Biochemist: A tryptophan stands out on a helix of our target, a cystatin domain-containing protein from Cucumis.

The target sequence is: MSSHVTLGAYGPCENSDGEHAKEVAQWAVTEYNIKHRHERPYLYLLSVLKCESQVVAGTNWRLGLKCKDENNIEVNCEAVVWEKRWENFRELTSFIVFYPSSG

The starting minibinder, 75 residues long, is: QSPSPNDSPKTRRLKRINRRLFRILVRLTRRKKRAKKRIAKNGGTKRTKRRMKRLKRRMGKAFKKHNAVETKLAQ

Co-folded model of the target and the binder:
Amino acid sequence: MSSHVTLGAYGPCENSDGEHAKEVAQWAVTEYNIKHRHERPYLYLLSVLKCESQVVAGTNWRLGLKCKDENNIEVNCEAVVWEKRWENFRELTSFIVFYPSSG
Amino acid sequence: QSPSPNDSPKTRRLKRINRRLFRILVRLTRRKKRAKKRIAKNGGTKRTKRRMKRLKRRMGKAFKKHNAVETKLAQ
């Protein structure tokens, strides 16, 4: 969720976004692992459960993800990515991991 | 992804490639972060801006390869 620029509400992604949204999701998980490489465990993307986007200067993607960790525990995640495609710019602005039964 | 004793030779090779690409991404991320701090502190020169552009290009290529391998491994 971007607190810096918000021009409209989040709405569902368009069907034409499917492959790009999947690529953004994979980028987000990889970026999470890079940032948290010392805190383990790493996450691996299994599927995109929900895709929302918001018009800003560019696009904010709010993605519901199913991931697994290094111990094969499935976790749901929420990733928010600010993307300006004309600049080849991406920033992971939020990543939340929801562990079952613990946190 | 971590190796498994039941991995095929092809899967084992893909996992090795992907672990190497991840280490490259970590190294490039560190370099980009340091270069960004130097530009912010000292102002950008032609040399430092050119280095940042090369780092961004190399990171983009490594992300693309790493993510393509992750997709194959998830199948």
């Amino acid at each position: 969720m971007s607190s810096h620029v918000t021009l409209g509400a989040y709405g569902p992604c368009e069907n034409s976004d499917g492959e790009h949204a999947k690529e953004v999701a994979q980028w987000a998980v990889t970026e999470y692992n890079i940032k948290h490489r010392h805190e383990r465990p790493y996450l691996y993307l299994l599927s995109v459960l929900k895709c929302e986007s918001q018009v800003v200067a560019g696009t904010n993607w709010r993605l519901g993800l199913k991931c697994k960790d290094e111990n094969n525990i499935e976790v749901n995640c929420e990733a928010v990515v600010w993307e300006k495609r004309w600049e080849n710019f991406r920033e992971l602005t939020s990543f939340i991991v929801f562990y079952p039964s613990s946190g | 992804q971590s190796p498994s004793p039941n991995d095929s030779p092809k899967t084992r090779r893909l996992k090795r490639i992907n672990r190497r690409l991840f280490r490259i991404l970590v190294r490039l991320t560190r370099r980009k972060k340091r270069a960004k701090k130097r530009i912010a502190k000292n102002g950008g020169t032609k040399r430092t801006k050119r280095r940042m552009k090369r780092l961004k290009r190399r990171m983009g290529k490594a992300f693309k390869k790493h993510n393509a391998v992750e997709t194959k491994l998830a199948q």

How do they meet?

Structural biologist: Two binder helices lie against the target helix carrying W27, T30 and I34, while the binder's N-terminal loop reaches target Y44. Every structure and outcome here is a computed prediction, untested by experiment. Each trial alters the template, the best design so far.

Biochemist: What happens with L25I in the binder's first helix and N67S in its second?

Structural biologist: Predicted affinity is about the same, so the template stays. I25 only grazes target I34, where leucine rests snugly. S67 loses asparagine's hydrogen bond to target T30 and most contact with Q26. New contacts from binder Q1 to target Y42 and Y44 may compensate.

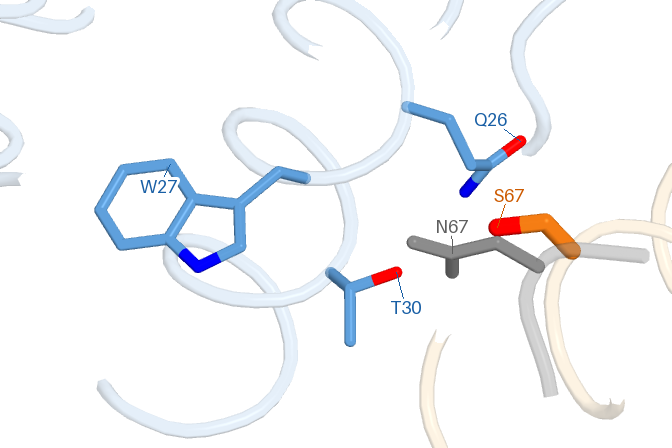
N67S, with the old side chain gray, the new one orange, and target Q26, W27 and T30 blue. Each close-up shows one of several predicted models, with close polar atoms joined by dashes; only those that persist from model to model count as bonds in the text.

Biochemist: And F22A with F63L?

Structural biologist: A large predicted loss. In the template, first-helix F22 nestles against target N33, I34 and Y42, while second-helix F63 covers target W27 and T30. The variant cannot be placed reliably, plausibly because removing both rings sacrifices too much nonpolar contact.

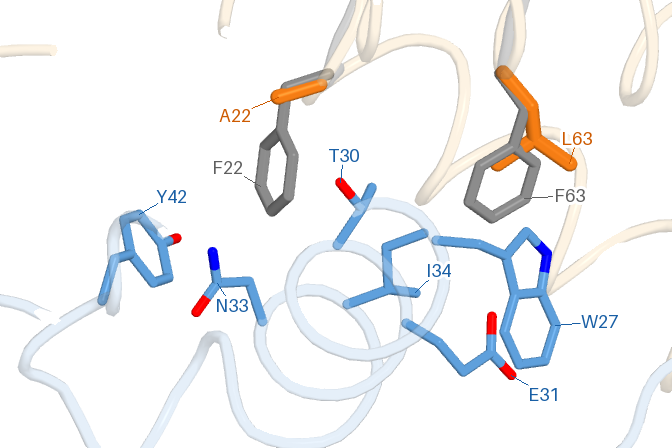
F22A and F63L laid onto the template's pose, with target W27, T30, E31, N33, I34 and Y42.

Biochemist: What if F63L comes with V26K?

Structural biologist: That is a far poorer predicted binder, with no dependable pose. First-helix V26 normally touches target I34 and R37, so lysine could bring two positive charges together. Its effect cannot be separated from losing F63.

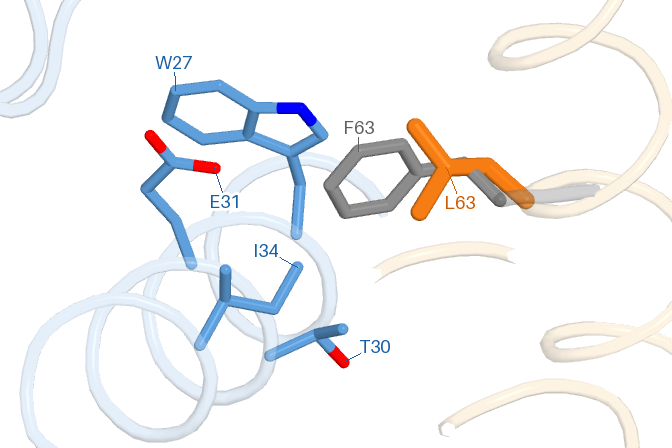
F63L laid onto the template's pose, beside target W27, T30, E31 and I34.

Biochemist: How about F22N and L25K?

Structural biologist: They are predicted to diminish binding sharply. Both original residues lean on target I34, which polar replacements probably cover poorly, though the new contacts are uncertain.

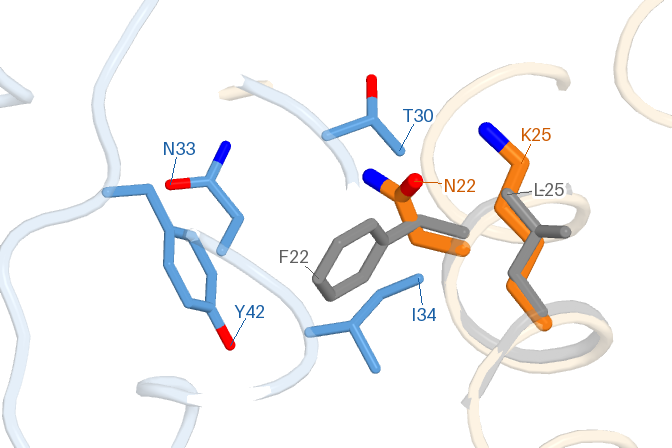
F22N and L25K on the template's pose, near target T30, N33, I34 and Y42.

Biochemist: What about Q1N in the binder's loop and E70M in its second helix?

Structural biologist: A large predicted gain, and this becomes the template. Binder E70 lies against target Q26, whereas M70 reaches target Y42 and Y44, whose rings plausibly suit a flexible, nonpolar side chain. N1 only brushes Y44, where Q1 sits closer. Binder S2 and N18 gain hydrogen bonds to target E70 and Y42, respectively, and binder L73 meets Y44, while L25 eases off target I34. Neither substitution can take sole credit.

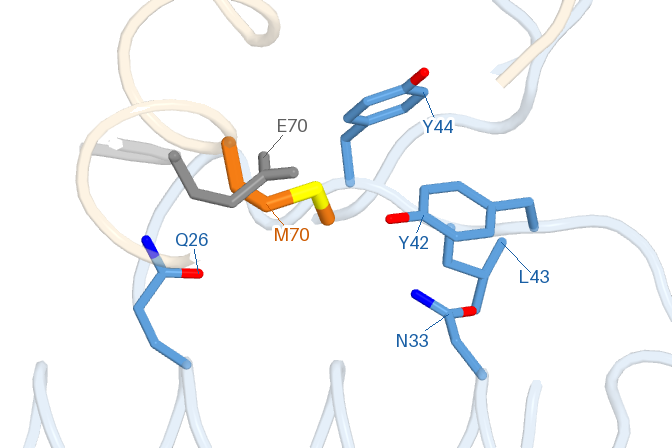
Binder E70M with target Q26, N33, Y42, L43 and Y44.

Biochemist: What does R30K do in the first helix?

Structural biologist: Predicted affinity is higher, so it carries forward. Both residues put a positive charge near target R37, leaving the gain unexplained by contacts.

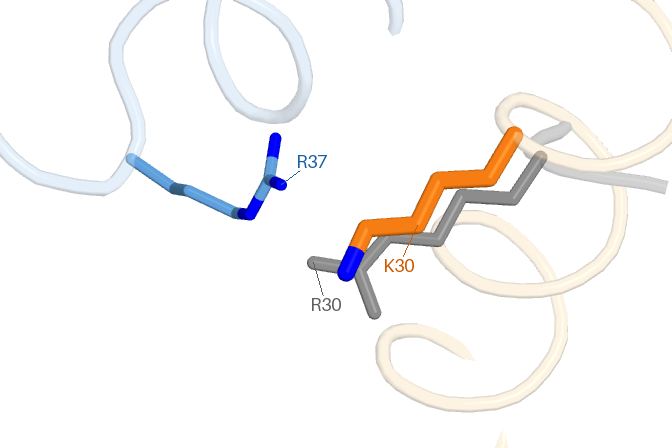
R30K beside target R37.

Biochemist: And N67T?

Structural biologist: It is predicted to bind worse. Threonine touches target Q26 as asparagine does, but binder T71 loses its hydrogen bond to Q26, and F63 trades target T30 for E23 and Q26. Those shifts may account for the loss.

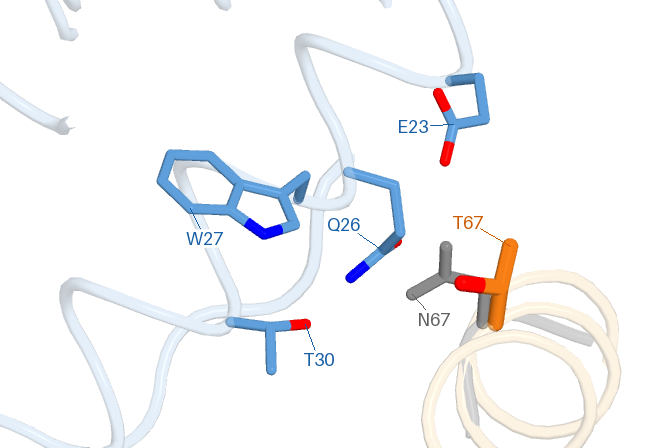
N67T with target E23, Q26, W27 and T30.

Biochemist: How does F22Q fare with A74S, near the end of the second helix?

Structural biologist: Predicted affinity is much lower, and the pose is uncertain. Template F22 now touches target R37 as well as N33, I34 and Y42, while A74 makes a backbone hydrogen bond to target K68. Serine could keep that bond, so the missing ring is the likelier cause.

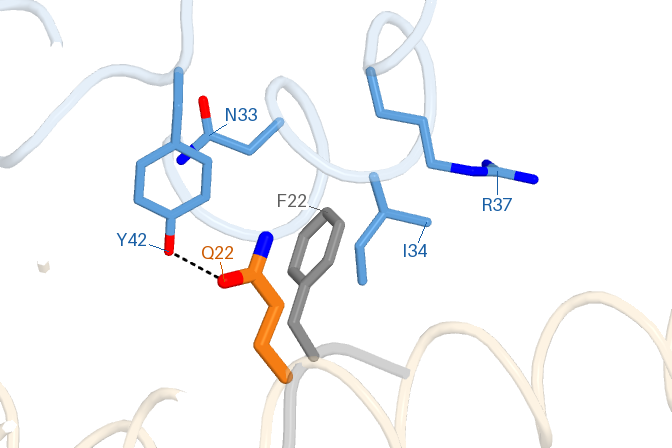
F22Q among target N33, I34, R37 and Y42.

Biochemist: What about N1Y with L25M?

Structural biologist: The pair brings a large predicted loss and no reliable placement. In this template, N1 touches target Y42 and makes backbone hydrogen bonds to target Y44 and E70, while L25 merely skims target T30 and I34. Tyrosine might crowd the loop, but methionine could also contribute.

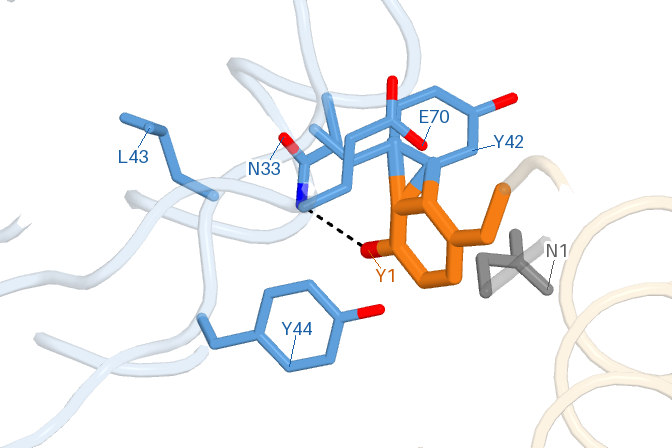
N1Y with target N33, Y42, L43, Y44 and E70.

Biochemist: And F22I with A74I?

Structural biologist: This variant is predicted to bind far worse, with its contacts unresolved. Branched isoleucine, though nonpolar, may not fill the flat ring's place between target I34 and Y42. Added bulk near target K68 may matter too.

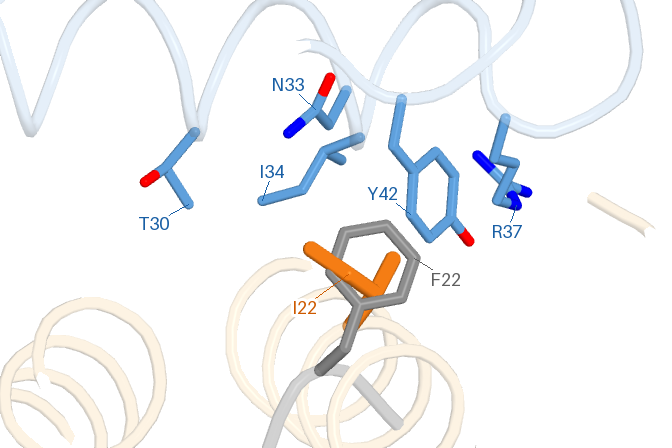
F22I near target T30, N33, I34, R37 and Y42.

Biochemist: What comes of N1T and F22W?

Structural biologist: They are predicted to diminish binding greatly, and no trustworthy pose emerges. Tryptophan may be too large for phenylalanine's niche, or threonine may disturb the loop's bonds to target Y44 and E70.

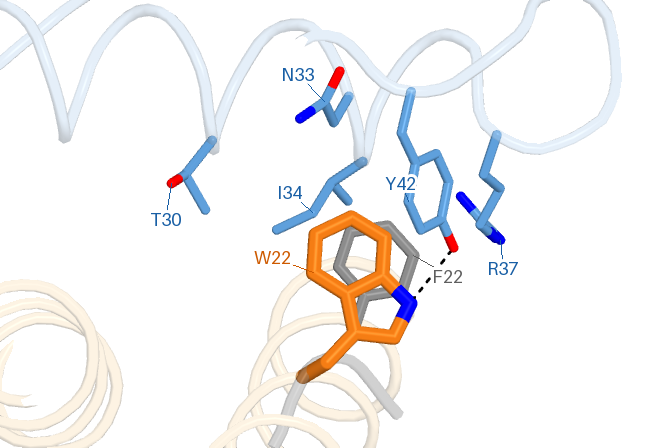
F22W near target T30, N33, I34, R37 and Y42.

Biochemist: How about T29S in the first helix and H66Q in the second?

Structural biologist: They make a much poorer predicted binder. Template T29 rests on target I34, and H66 sits against target T30 while hydrogen-bonding to Y42. Losing a methyl group and a ring may loosen both helices' hold, although the new arrangement is unclear.

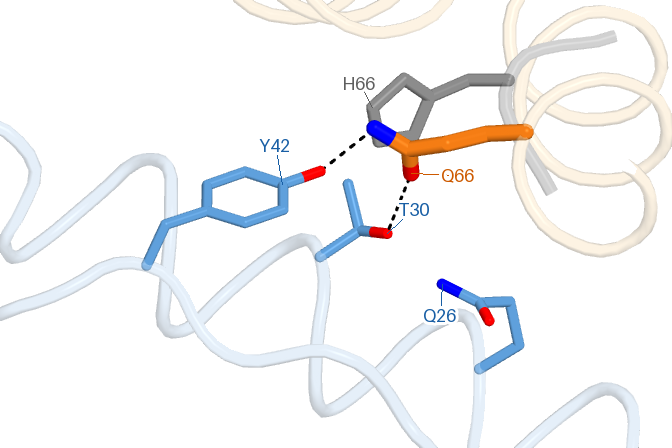
H66Q with target Q26, T30 and Y42.

Biochemist: And N18L with L25F, both in the first helix?

Structural biologist: Predicted affinity is far lower, with no settled pose. Leucine cannot reproduce N18's side-chain hydrogen bonding to target Y42, and phenylalanine may crowd target T30 and I34, which L25 only grazes.

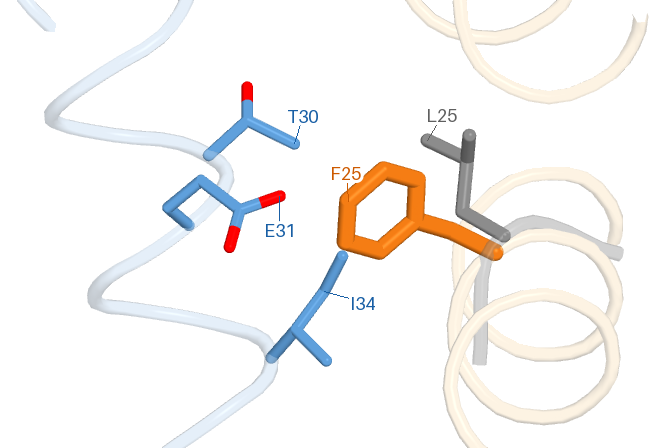
L25F laid onto the template's pose, near target T30, E31 and I34.

Biochemist: What do M59W and N67T do together in the second helix?

Structural biologist: They are predicted to boost binding, and both enter the template. M59 has no steady partner, whereas W59 lies against target W27. T67 keeps the contact with target Q26, and F63 adds target E23 and Q26 while retaining T30. Binder H66 and T71 lose their hydrogen bonds to target Y42 and Q26. Since N67T alone is a predicted loss on the same template, the benefit appears to come from W59, perhaps through contact between the two tryptophans.

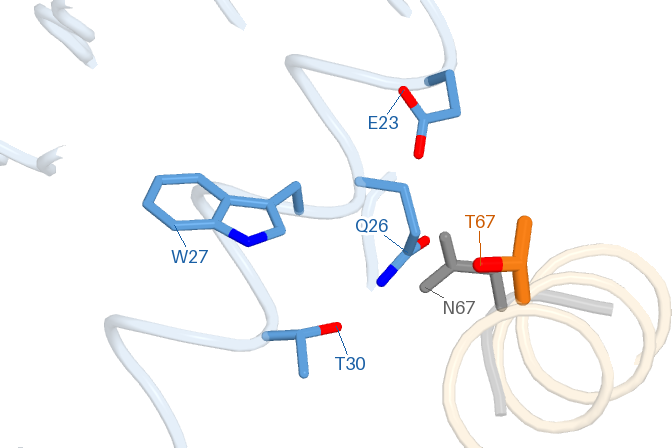
N67T beside target E23, Q26, W27 and T30.

Biochemist: What about N1H with A74L?

Structural biologist: Predicted binding is essentially unchanged, so the template stands. H1 preserves the backbone bonds to target Y44 and E70. L74 settles against target Y44, L46 and K68, where alanine just brushes L45 and L46. Meanwhile binder H66 leaves target T30 to bond with Y42, so the changes may offset one another.

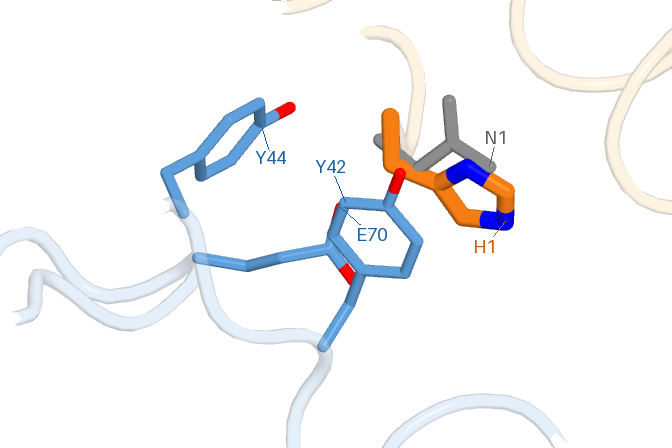
N1H with target Y42, Y44 and E70.

Biochemist: And V26N with F63S?

Structural biologist: The predicted loss is large, and the variant has no convincing placement. Template V26 meets target I34 and R37, and F63 spans target E23, Q26, W27 and T30. Small polar residues probably cannot replace that packing.

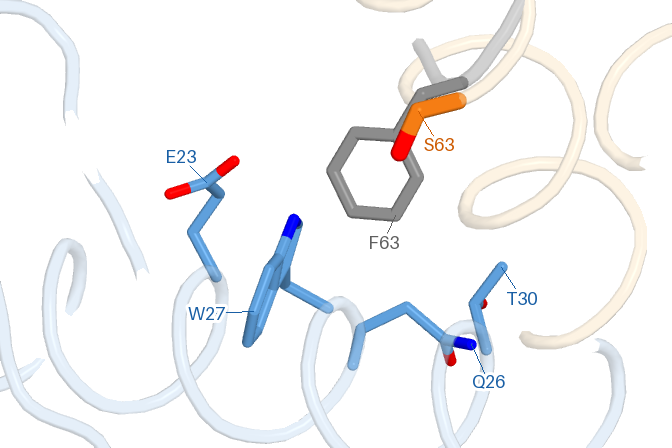
F63S laid onto the template's pose, with target E23, Q26, W27 and T30.

Biochemist: How does H66M fare?

Structural biologist: It is a poorer predicted binder. Methionine still touches target T30 but lacks histidine's hydrogen bond to it, suggesting that a polar partner helps here.

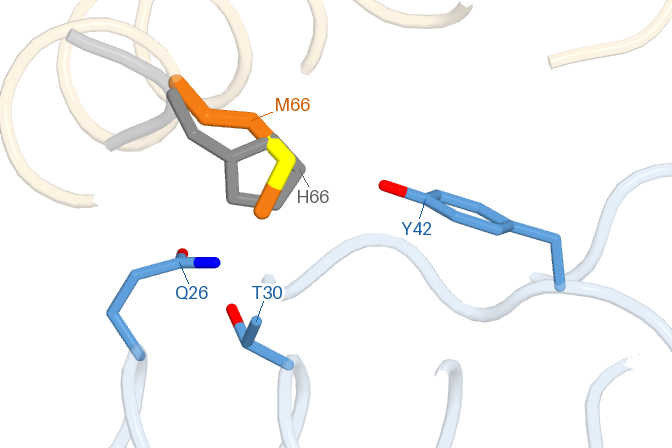
H66M near target Q26, T30 and Y42.

Biochemist: Which design ranks highest overall?

Structural biologist: The one carrying Q1N, R30K, M59W, N67T and E70M, which is predicted to bind far better than the start. Its sequence is: NSPSPNDSPKTRRLKRINRRLFRILVRLTKRKKRAKKRIAKNGGTKRTKRRMKRLKRRWGKAFKKHTAVMTKLAQ

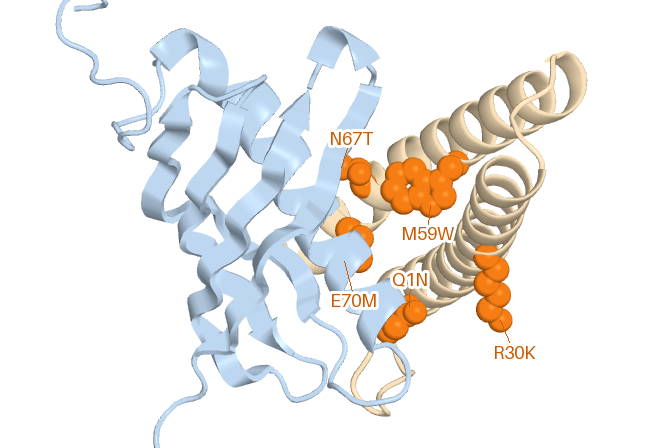
The final complex, with the target pale blue, the binder pale orange, and side chains differing from the start as orange spheres.

Biochemist: So what does this target want from a binder?

Structural biologist: The predictions favor nonpolar cover over three patches. Aromatic binder residues W59 and F63 meet target W27. Binder F22, with compact V26 and T29, surrounds target I34. Binder M70 reaches target Y42 and Y44, with L73 also on Y44. Hydrogen bonds complete the interface: binder N18 to target Y42, binder H66 to target T30, and backbone bonds from the binder's first two residues to target Y44 and E70. Lysine is preferred over arginine at binder position 30.

They argue against replacing F22, F63 or V26. Every such variant is predicted to bind far worse, although each carries two substitutions. They also discourage trading H66's hydrogen bond for packing alone, and extra contacts at binder position 74 bring no evident benefit.